User: What surface does this minibinder cover on its target, archease from a Candidatus Woesearchaeota archaeon?

Target: MPYKYIEGLTTADVAFEAKGKTLNELFESAALALFDIMAEPKKVSKKIKKTFSIEKDNLEELMYNFLDEILFFKDSESMVFNSCKVNVKKIEKLKLEATLFGDKVNHKKQELKVDPKAVTMHKFEVKKEKDSYKARVIIDI

Starting binder: GNFSPSDEEVARRIAEALENVLRSRKRPLSAEQLEKLFEAGRRDYPASSELVRRVMEEVVRRFYGDSEAFREFLRR

Structure prediction before any mutation:
């Protein structure tokens, strides 16, 4: 499975672990976990796409800012999402290009869940394993 | 003065919408994110671009004070 939720100690947080064989897959997996917190993905249409890029010195900063940008579009565009495409390149810095696919919030057609408030740095980790990448993220709800 | 009811209503709508975005988050927006919000506001009210910027700057200043992200945004 591309991600799994971790049972938390409080109701103010949702934690997940994401994995992927490539950085692209890792970031896409983490995004899917965040999308699924917000709404049932099967009930979100792909009517709108949002494209952005981020450049950072390391993977943890890149992942943190990537997930924060998703929350920014959720708030600023009143959107929920069901998928994304990510391309991560390493030149001198790490550059991420992403396209998010989703739709405007519509409670008649969608099953809305939780409105996440922040990506936290608490126990935040992105690491490379032998054949894969993993990320641990805690979302403030 | 001779305020248009449209100008007053536009200002109220922009302030409320922006406050809702800022209030829904615990982390301050980056300068780049603030710029995207201002561009969206200008697209929504193109005839009122100066009013949009003034109102948004006032709201952001109230929420963020004199933060580095806000100062970086103003320099753009």
């Amino acid at each position: 499975m591309p991600y799994k939720y971790i049972e938390g100690l409080t109701t103010a947080d949702v934690a997940f672990e994401a994995k992927g064989k490539t950085l692209n897959e890792l970031f896409e997996s983490a995004a899917l976990a965040l999308f699924d917190i917000m709404a049932e993905p099967k009930k979100v249409s792909k009517k709108i796409k949002k494209t952005f890029s981020i450049e950072k010195d390391n993977l943890e900063e890149l992942m943190y800012n990537f997930l924060d940008e998703i929350l920014f579009f959720k708030d600023s565009e009143s959107m929920v999402f069901n998928s994304c495409k990510v391309n991560v390149k390493k030149i001198e810095k790490l550059k991420l290009e992403a396209t998010l696919f989703g739709d405007k919030v519509n409670h008649k057609k969608q099953e809305l869940k939780v409105d996440p408030k922040a990506v936290t740095m608490h126990k935040f980790e992105v690491k490379k394993e032998k054949d894969s990448y993993k990320a641990r993220v805690i979302i403030d709800i | 003065g001779n305020f248009s009811p449209s100008d007053e209503e536009v200002a109220r709508r922009i302030a409320e919408a922006l406050e809702n975005v800022l209030r829904s988050r615990k982390r301050p927006l980056s300068a780049e994110q603030l710029e995207k919000l201002f561009e969206a506001g200008r697209r929504d009210y193109p005839a009122s671009s100066e009013l949009v910027r003034r109102v948004m700057e006032e709201v952001v200043r109230r929420f963020y004070g004199d933060s580095e992200a806000f100062r970086e945004f103003l320099r753009r």

Reply: It covers a helical face where the target's acidic Asp68, Glu69 and Asp75 surround an aromatic Phe72. The structures and binding effects described here are a model's plausible guesses, and none is measured.

User: Binder Ser24 hydrogen-bonds to target Asp75, and Arg43 grazes target Glu77. What about threonine in place of Ser24 and phenylalanine in place of Arg43?

Reply: Predicted affinity falls. The variant has no reliable pose, so its contacts cannot be read. Removing a positive charge near Glu77 may contribute.

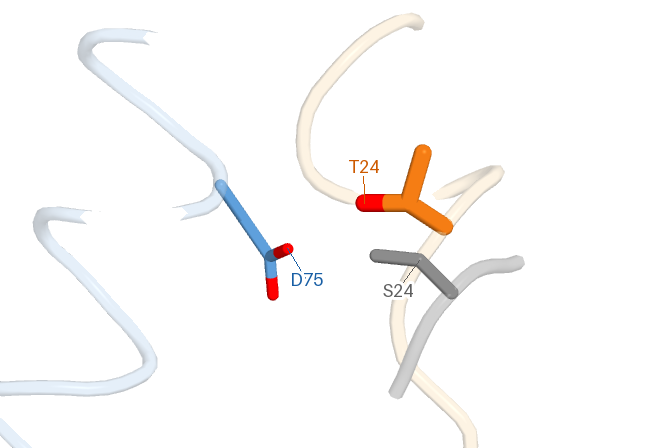
Threonine in place of Ser24 near target Asp75, with the old side chain gray, the new one orange and target residues blue. Here and below, any dashes link polar atoms that lie close in one sampled model; a bond that most other predictions lack is treated as absent in the text.

User: In the binder's loop, Arg25 forms salt bridges with target Asp68 and Asp75, and Arg27 binds Asp68 and Tyr64. Binder Leu37 rests on target Phe72 and Ser76. Suppose they become leucine, tyrosine and tyrosine, respectively?

Reply: The calculation disfavors this and finds no clear placement. Neither new loop residue can pair with an aspartate, which may matter.

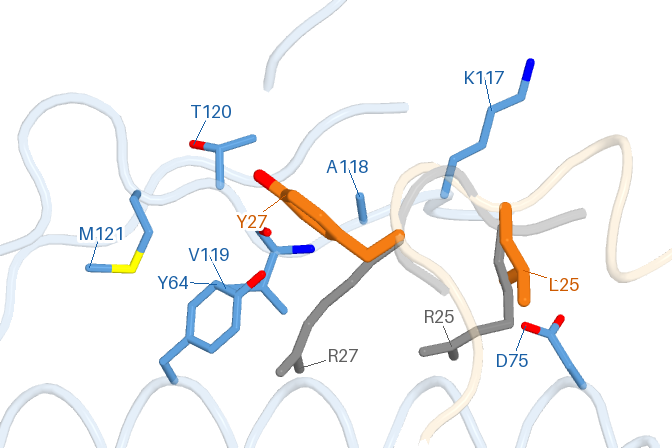
Leucine and tyrosine in place of Arg25 and Arg27, overlaid on the parent pose near target Tyr64, Asp75 and Lys117.

User: In the binder's second helix, Gln33 hydrogen-bonds to target Asp68 and Glu69, Lys36 pairs with Glu69, and both lean on Phe72. How about arginine in place of Gln33, aspartate in place of Lys36 and phenylalanine in place of Arg25?

Reply: That is expected to reduce affinity, and the pose is uncertain. Asp36 would plausibly repel Glu69.

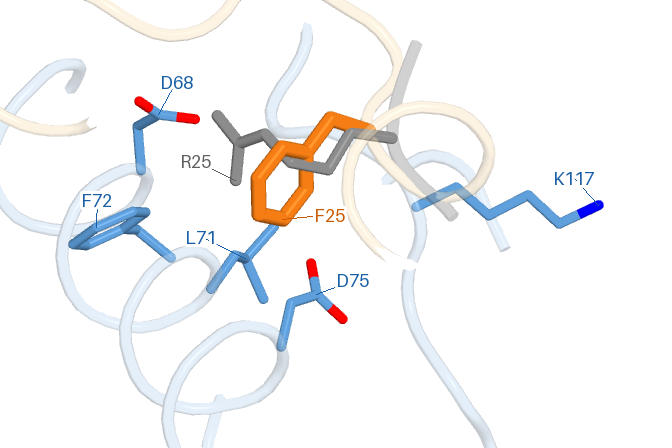
Phenylalanine in place of Arg25, overlaid on the parent pose near target Asp68, Phe72 and Asp75.

User: Binder Val21 sits against target Asp75. What of alanine in place of Val21, with asparagine in place of Gln33?

Reply: Predicted affinity drops, with no dependable pose. Both side chains are shorter and may fail to reach the target.

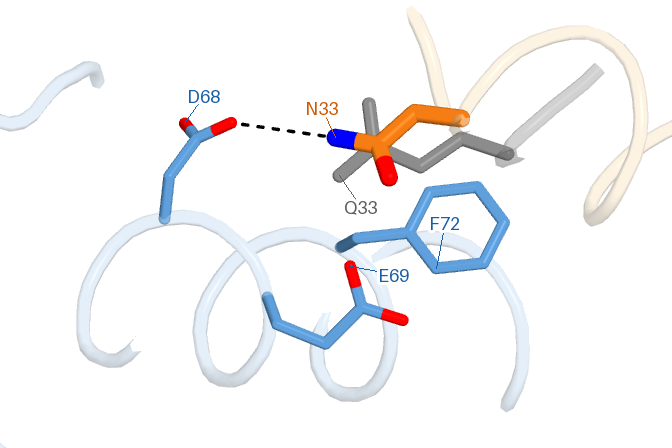
Asparagine in place of Gln33 near target Asp68, Glu69 and Phe72.

User: And arginine in place of Ser24, the partner of target Asp75, with glutamate in place of Gln33?

Reply: The pair is disfavored by the calculation, which cannot place it reliably. Glu33 would face the target's Asp68 and Glu69, so repulsion could mask any benefit from the arginine.

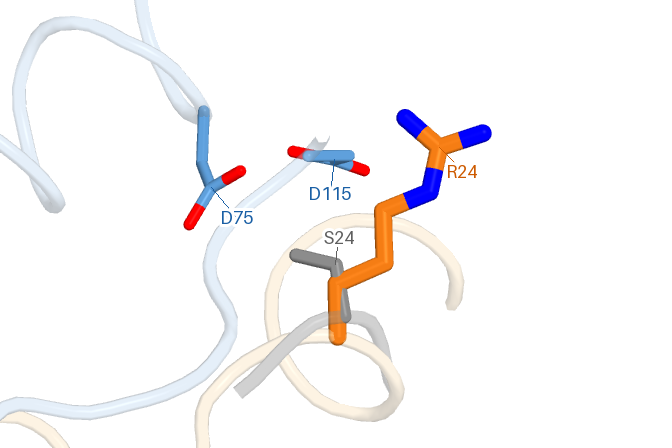
Arginine in place of Ser24, overlaid on the parent pose near target Asp75 and Asp115.

User: What about tyrosine in place of Arg25, methionine in place of Arg27 and lysine in place of Leu37, at the contacts with target Asp68 and Phe72?

Reply: Predicted affinity falls and the placement is unclear. The loop gives up its salt bridges to Asp68, while a charge replaces a greasy contact with Phe72. Either could be costly.

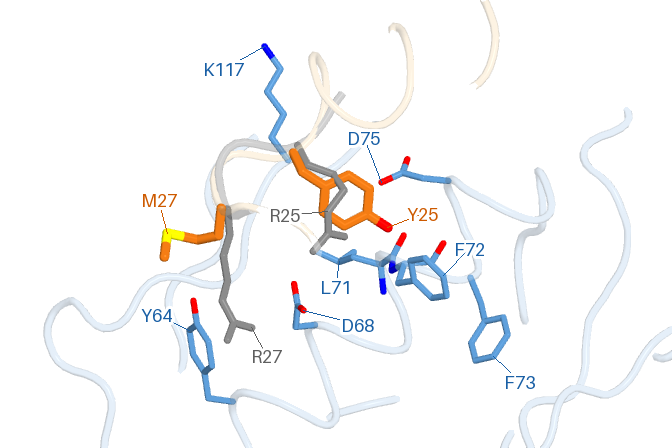
Tyrosine and methionine in place of Arg25 and Arg27, overlaid on the parent pose near target Tyr64, Asp68 and Phe72.

User: Suppose lysine goes in place of Arg27, by target Tyr64 and Asp68, and glutamate in place of Gln33?

Reply: This is expected to reduce affinity, leaving no trustworthy pose. Lysine preserves the loop's charge, so suspicion falls on Glu33, though it is never tried alone.

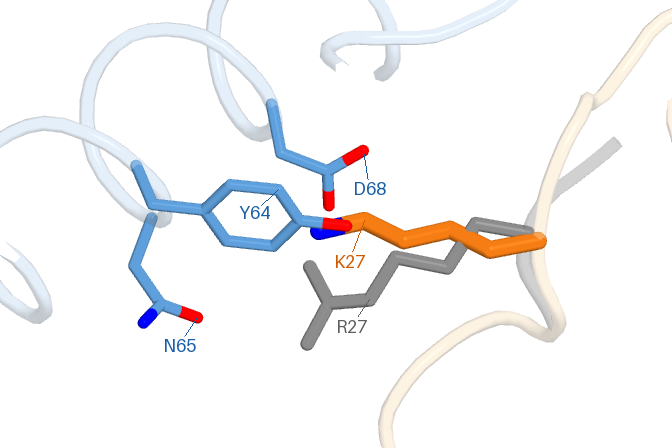
Lysine in place of Arg27, overlaid on the parent pose near target Tyr64, Asn65 and Asp68.

User: Ala17, in the binder's first helix, has no lasting target contact. What about arginine in place of both Ala17 and Gln33?

Reply: Predicted affinity rises, and this becomes the parent sequence. Arg33 forms salt bridges with target Asp68 and Glu69 while lying against Phe72. Arg17 hydrogen-bonds to target Ser78 and the Ser76 backbone, despite the like charge of Lys104 nearby. Binder Val21 and Arg25 gain contact with Phe72, while Ser24 loses its bond to Asp75 and Lys26 leaves target Asp140. Long, positive side chains probably suit this acidic face, but the credit cannot be divided.

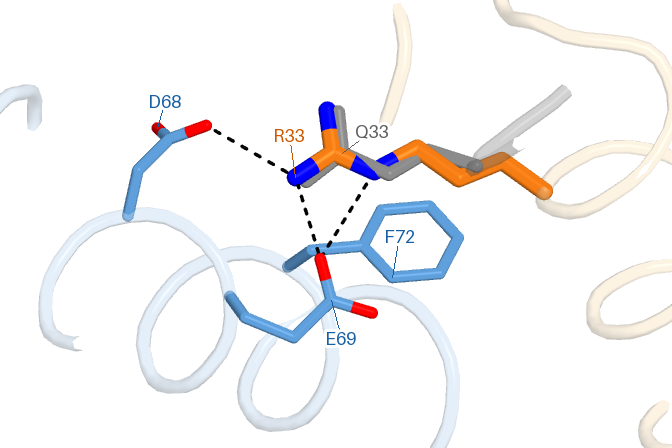
Arginine in place of Gln33 near target Asp68, Glu69 and Phe72.

User: Binder Arg43 now pairs with target Glu77, and Asp44 with target Lys104. What about glutamate in place of Arg43, serine in place of Asp44 and tryptophan in place of Arg33?

Reply: Predicted affinity falls sharply, and no clear pose emerges. Each change removes a charge pairing, and Glu43 may also repel Glu77.

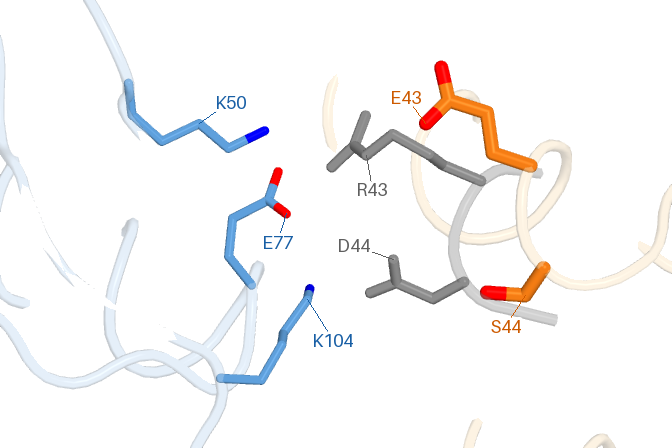
Glutamate and serine in place of Arg43 and Asp44, overlaid on the parent pose near target Lys50, Glu77 and Lys104.

User: Arg33 and Lys36 each touch target Glu69 and Phe72. How do isoleucine in place of Arg33 and leucine in place of Lys36 fare?

Reply: They are strongly disfavored by the calculation, with the placement in doubt. Hydrocarbons might suit the ring but would leave Glu69 without a positive partner.

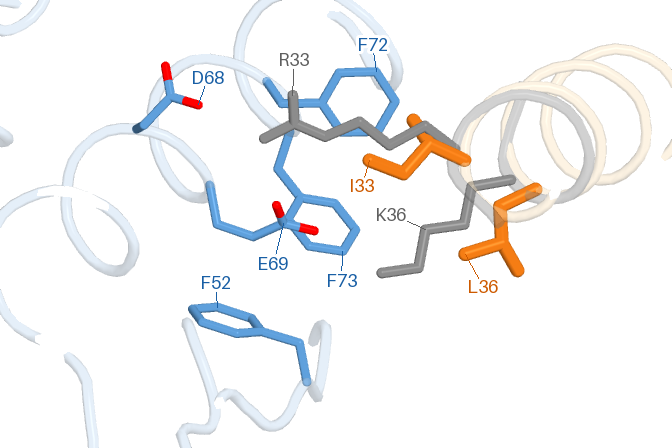
Isoleucine and leucine in place of Arg33 and Lys36, overlaid on the parent pose near target Asp68, Glu69 and Phe72.

User: What about glutamine in place of Arg33, methionine in place of Lys36 and glutamine in place of Asp44, the partner of target Lys104?

Reply: These are expected to reduce affinity greatly, and the pose is unresolved. Neutral side chains can offer hydrogen bonds or packing, which apparently do not make up for the lost salt bridges.

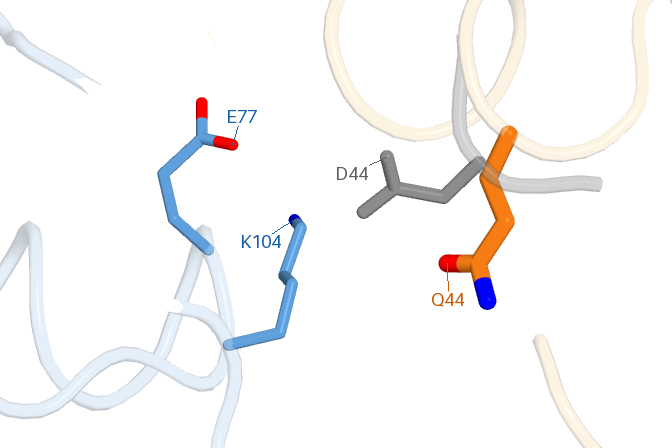
Glutamine in place of Asp44, overlaid on the parent pose near target Glu77 and Lys104.

User: Arg17 reaches target Ser76 and Ser78, while Arg25 and Arg33 share Asp68 and Phe72. Suppose they become serine, isoleucine and alanine, respectively?

Reply: Predicted affinity drops steeply, without a credible pose. The binder probably loses too much reach and positive charge at once.

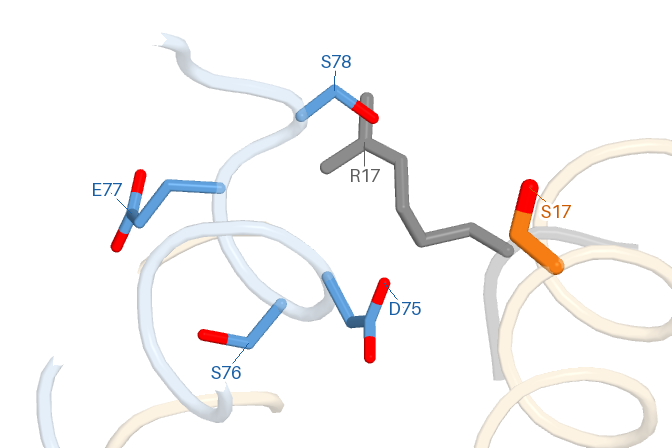
Serine in place of Arg17, overlaid on the parent pose near target Ser76 and Ser78.

User: Around target Phe72, what of glutamine in place of Arg25, tryptophan in place of Arg33 and glutamine in place of Leu37?

Reply: The calculation heavily disfavors them and settles on no placement. Tryptophan cannot supply a charge for the target's Glu69, and Gln37 may pack less well than leucine.

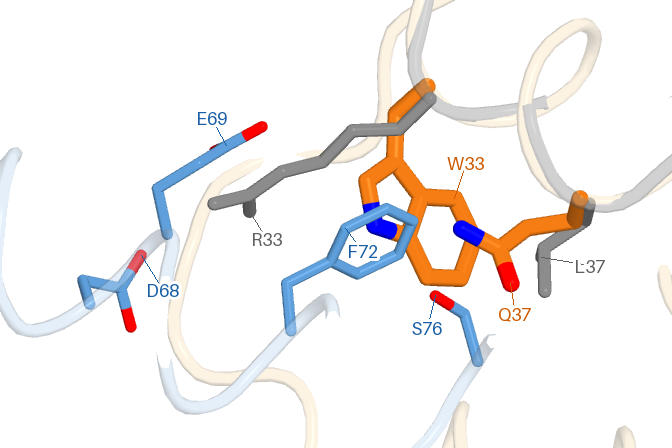
Tryptophan and glutamine in place of Arg33 and Leu37, overlaid on the parent pose near target Glu69, Phe72 and Ser76.

User: Binder Ala40 just brushes target Ser76 and Glu77. What about lysine in place of both Ala40 and Asp44, with histidine in place of Arg33?

Reply: Predicted affinity falls a long way, and the pose is unreliable. Lys44 would face the target's Lys104, and histidine is mostly neutral, so the location of positive charge seems to matter more than the total.

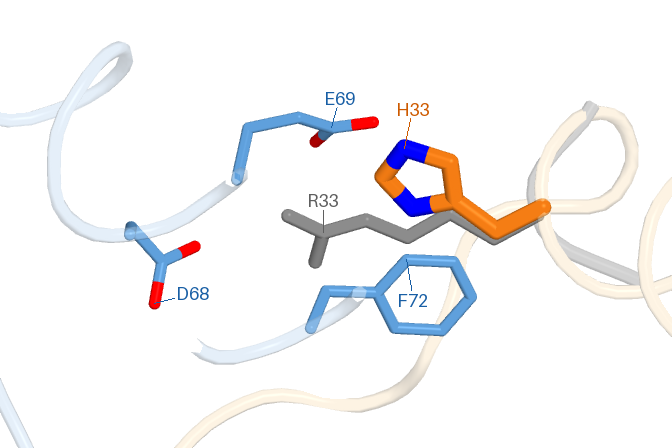
Histidine in place of Arg33, overlaid on the parent pose near target Asp68, Glu69 and Phe72.

User: And phenylalanine in place of Arg25 with histidine in place of Lys36, both neighbors of target Phe72?

Reply: That is expected to reduce affinity substantially, with no convincing pose. Any ring stacking presumably fails to offset the lost pairings with target Asp68 and Glu69.

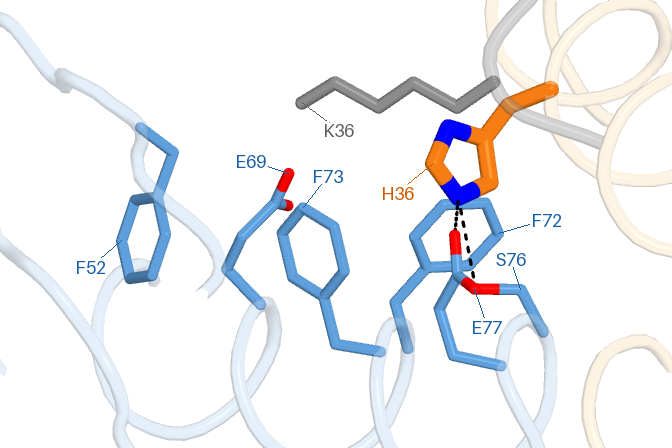
Histidine in place of Lys36 near target Glu69, Phe72 and Phe73.

User: Ser24 now only skims target Lys117, and binder Lys26 has no stable contact. What about arginine in place of Ser24 and proline in place of Lys26?

Reply: The calculation favors this variant, making it the parent sequence. Arg24 forms salt bridges with target Asp75 and Asp115, hydrogen-bonds to the Pro116 backbone and lies against Lys117, although the positive Lys74 is close. Binder Asn20 gains a hydrogen bond to Asp75. Pro26 makes no lasting contact but may stiffen the loop. Arg24's earlier setback may therefore reflect the accompanying Glu33.

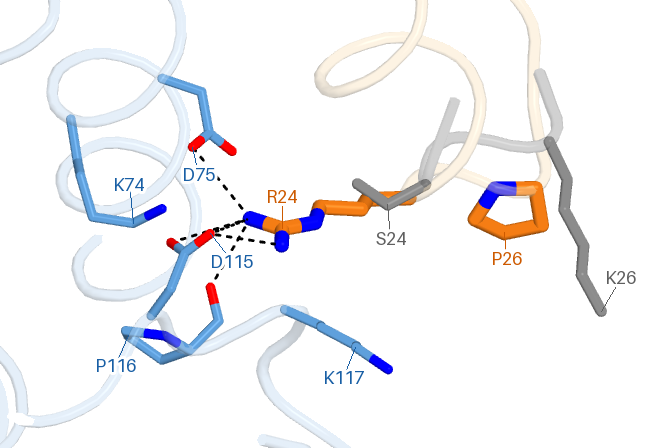
Arginine and proline in place of Ser24 and Lys26 near target Asp75, Asp115 and Lys117.

User: Binder Leu29 lightly touches target Phe72. How about valine in place of Leu29 and lysine in place of Arg33?

Reply: Predicted affinity falls markedly. Lys33 keeps target Glu69 and Phe72 but misses Asp68, Val29 has no regular contact, and binder Asn20 loses its bond to Asp75. A loosened hold around the ring is possible, though neither change is isolated.

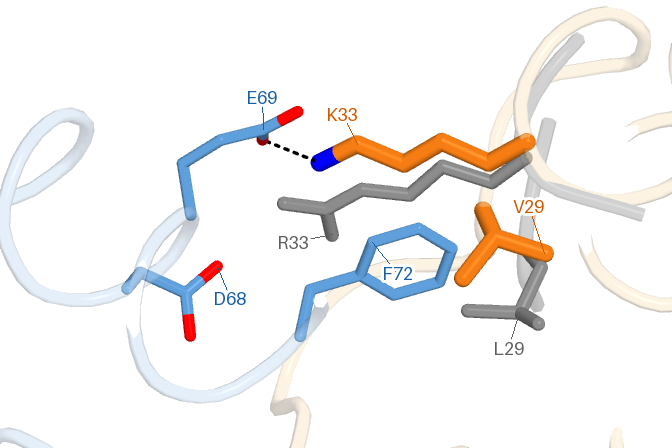
Valine and lysine in place of Leu29 and Arg33 near target Asp68, Glu69 and Phe72.

User: What about histidine in place of Arg33 and glutamate in place of Asp44, which pair with the target's acids and Lys104, respectively?

Reply: This is strongly disfavored by the calculation. His33 touches Phe72 and hydrogen-bonds to Glu69 but forms no salt bridge. Glu44 misses Lys104 despite keeping the charge, and binder Arg17 slips off target Ser76. Weaker charge pairing is a likely cause.

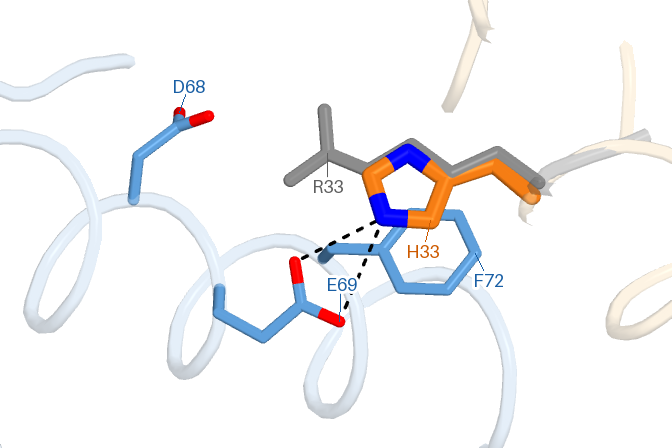
Histidine in place of Arg33 near target Asp68, Glu69 and Phe72.

User: Arg25 binds target Asp68 and Phe72, while binder Gly41 has no persistent contact. What about glutamine in place of Arg25, lysine in place of Arg33 and leucine in place of Gly41?

Reply: This is expected to enhance affinity, so it becomes the parent sequence. Lys33 holds target Glu69 and Phe72, Gln25 only grazes the ring, and Leu41 has no steady partner. Binder Pro26 settles on Asp68, Arg27 hydrogen-bonds to target Asn65 and Leu29 presses on Phe72, while Lys36 loses its salt bridge. With salt bridges lost, the contacts do not fully explain the gain. Leucine may stabilize the helix better than glycine. Lys33 is evidently tolerated, which casts suspicion on Val29 in the earlier variant.

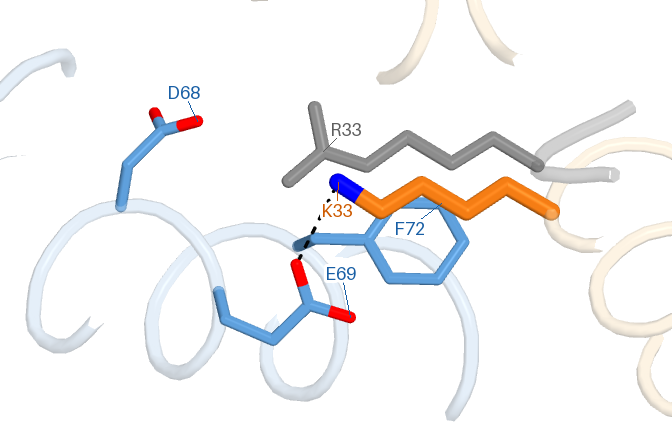
Lysine in place of Arg33 near target Asp68, Glu69 and Phe72.

User: Which design is best overall?

Reply: This latest one, with a confidently modelled interface and predicted affinity far above the start. It carries Arg17, Arg24, Gln25, Pro26, Lys33 and Leu41.

Final binder: GNFSPSDEEVARRIAERLENVLRRQPRPLSAEKLEKLFEALRRDYPASSELVRRVMEEVVRRFYGDSEAFREFLRR

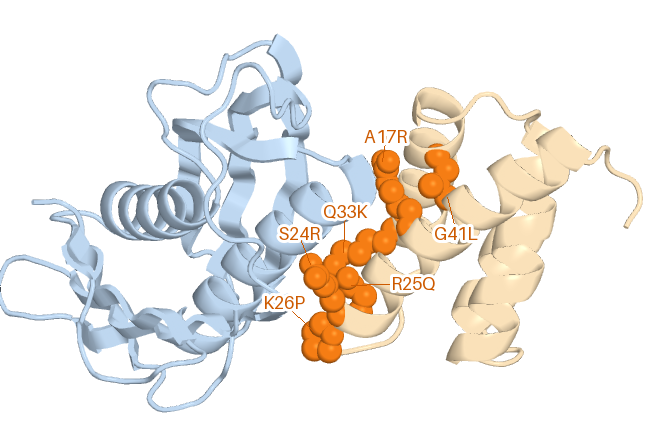
The final complex, with the target pale blue, the binder pale orange and side chains that differ from the start as orange spheres.

User: What does this target want from a binder?

Reply: The predictions favor long, positive side chains aimed at its acids: arginine at binder position 24 for Asp75 and Asp115, lysine or arginine at 33 for Glu69, and arginine at 43 for Glu77. Binder Arg17 and Arg27 hydrogen-bond to the target's Ser76 backbone and Asn65, and Asp44 complements target Lys104. Nonpolar Val21, Leu29 and Leu37 cover the target's Phe72 and Ser76, with Pro26 against Asp68.

The calculations argue against acids at binder positions 33, 36 or 43, hydrophobic or aromatic residues at 33, shorter side chains at 21 or 29, and replacing Asp44. Since changes always come in groups, each of these preferences remains an inference.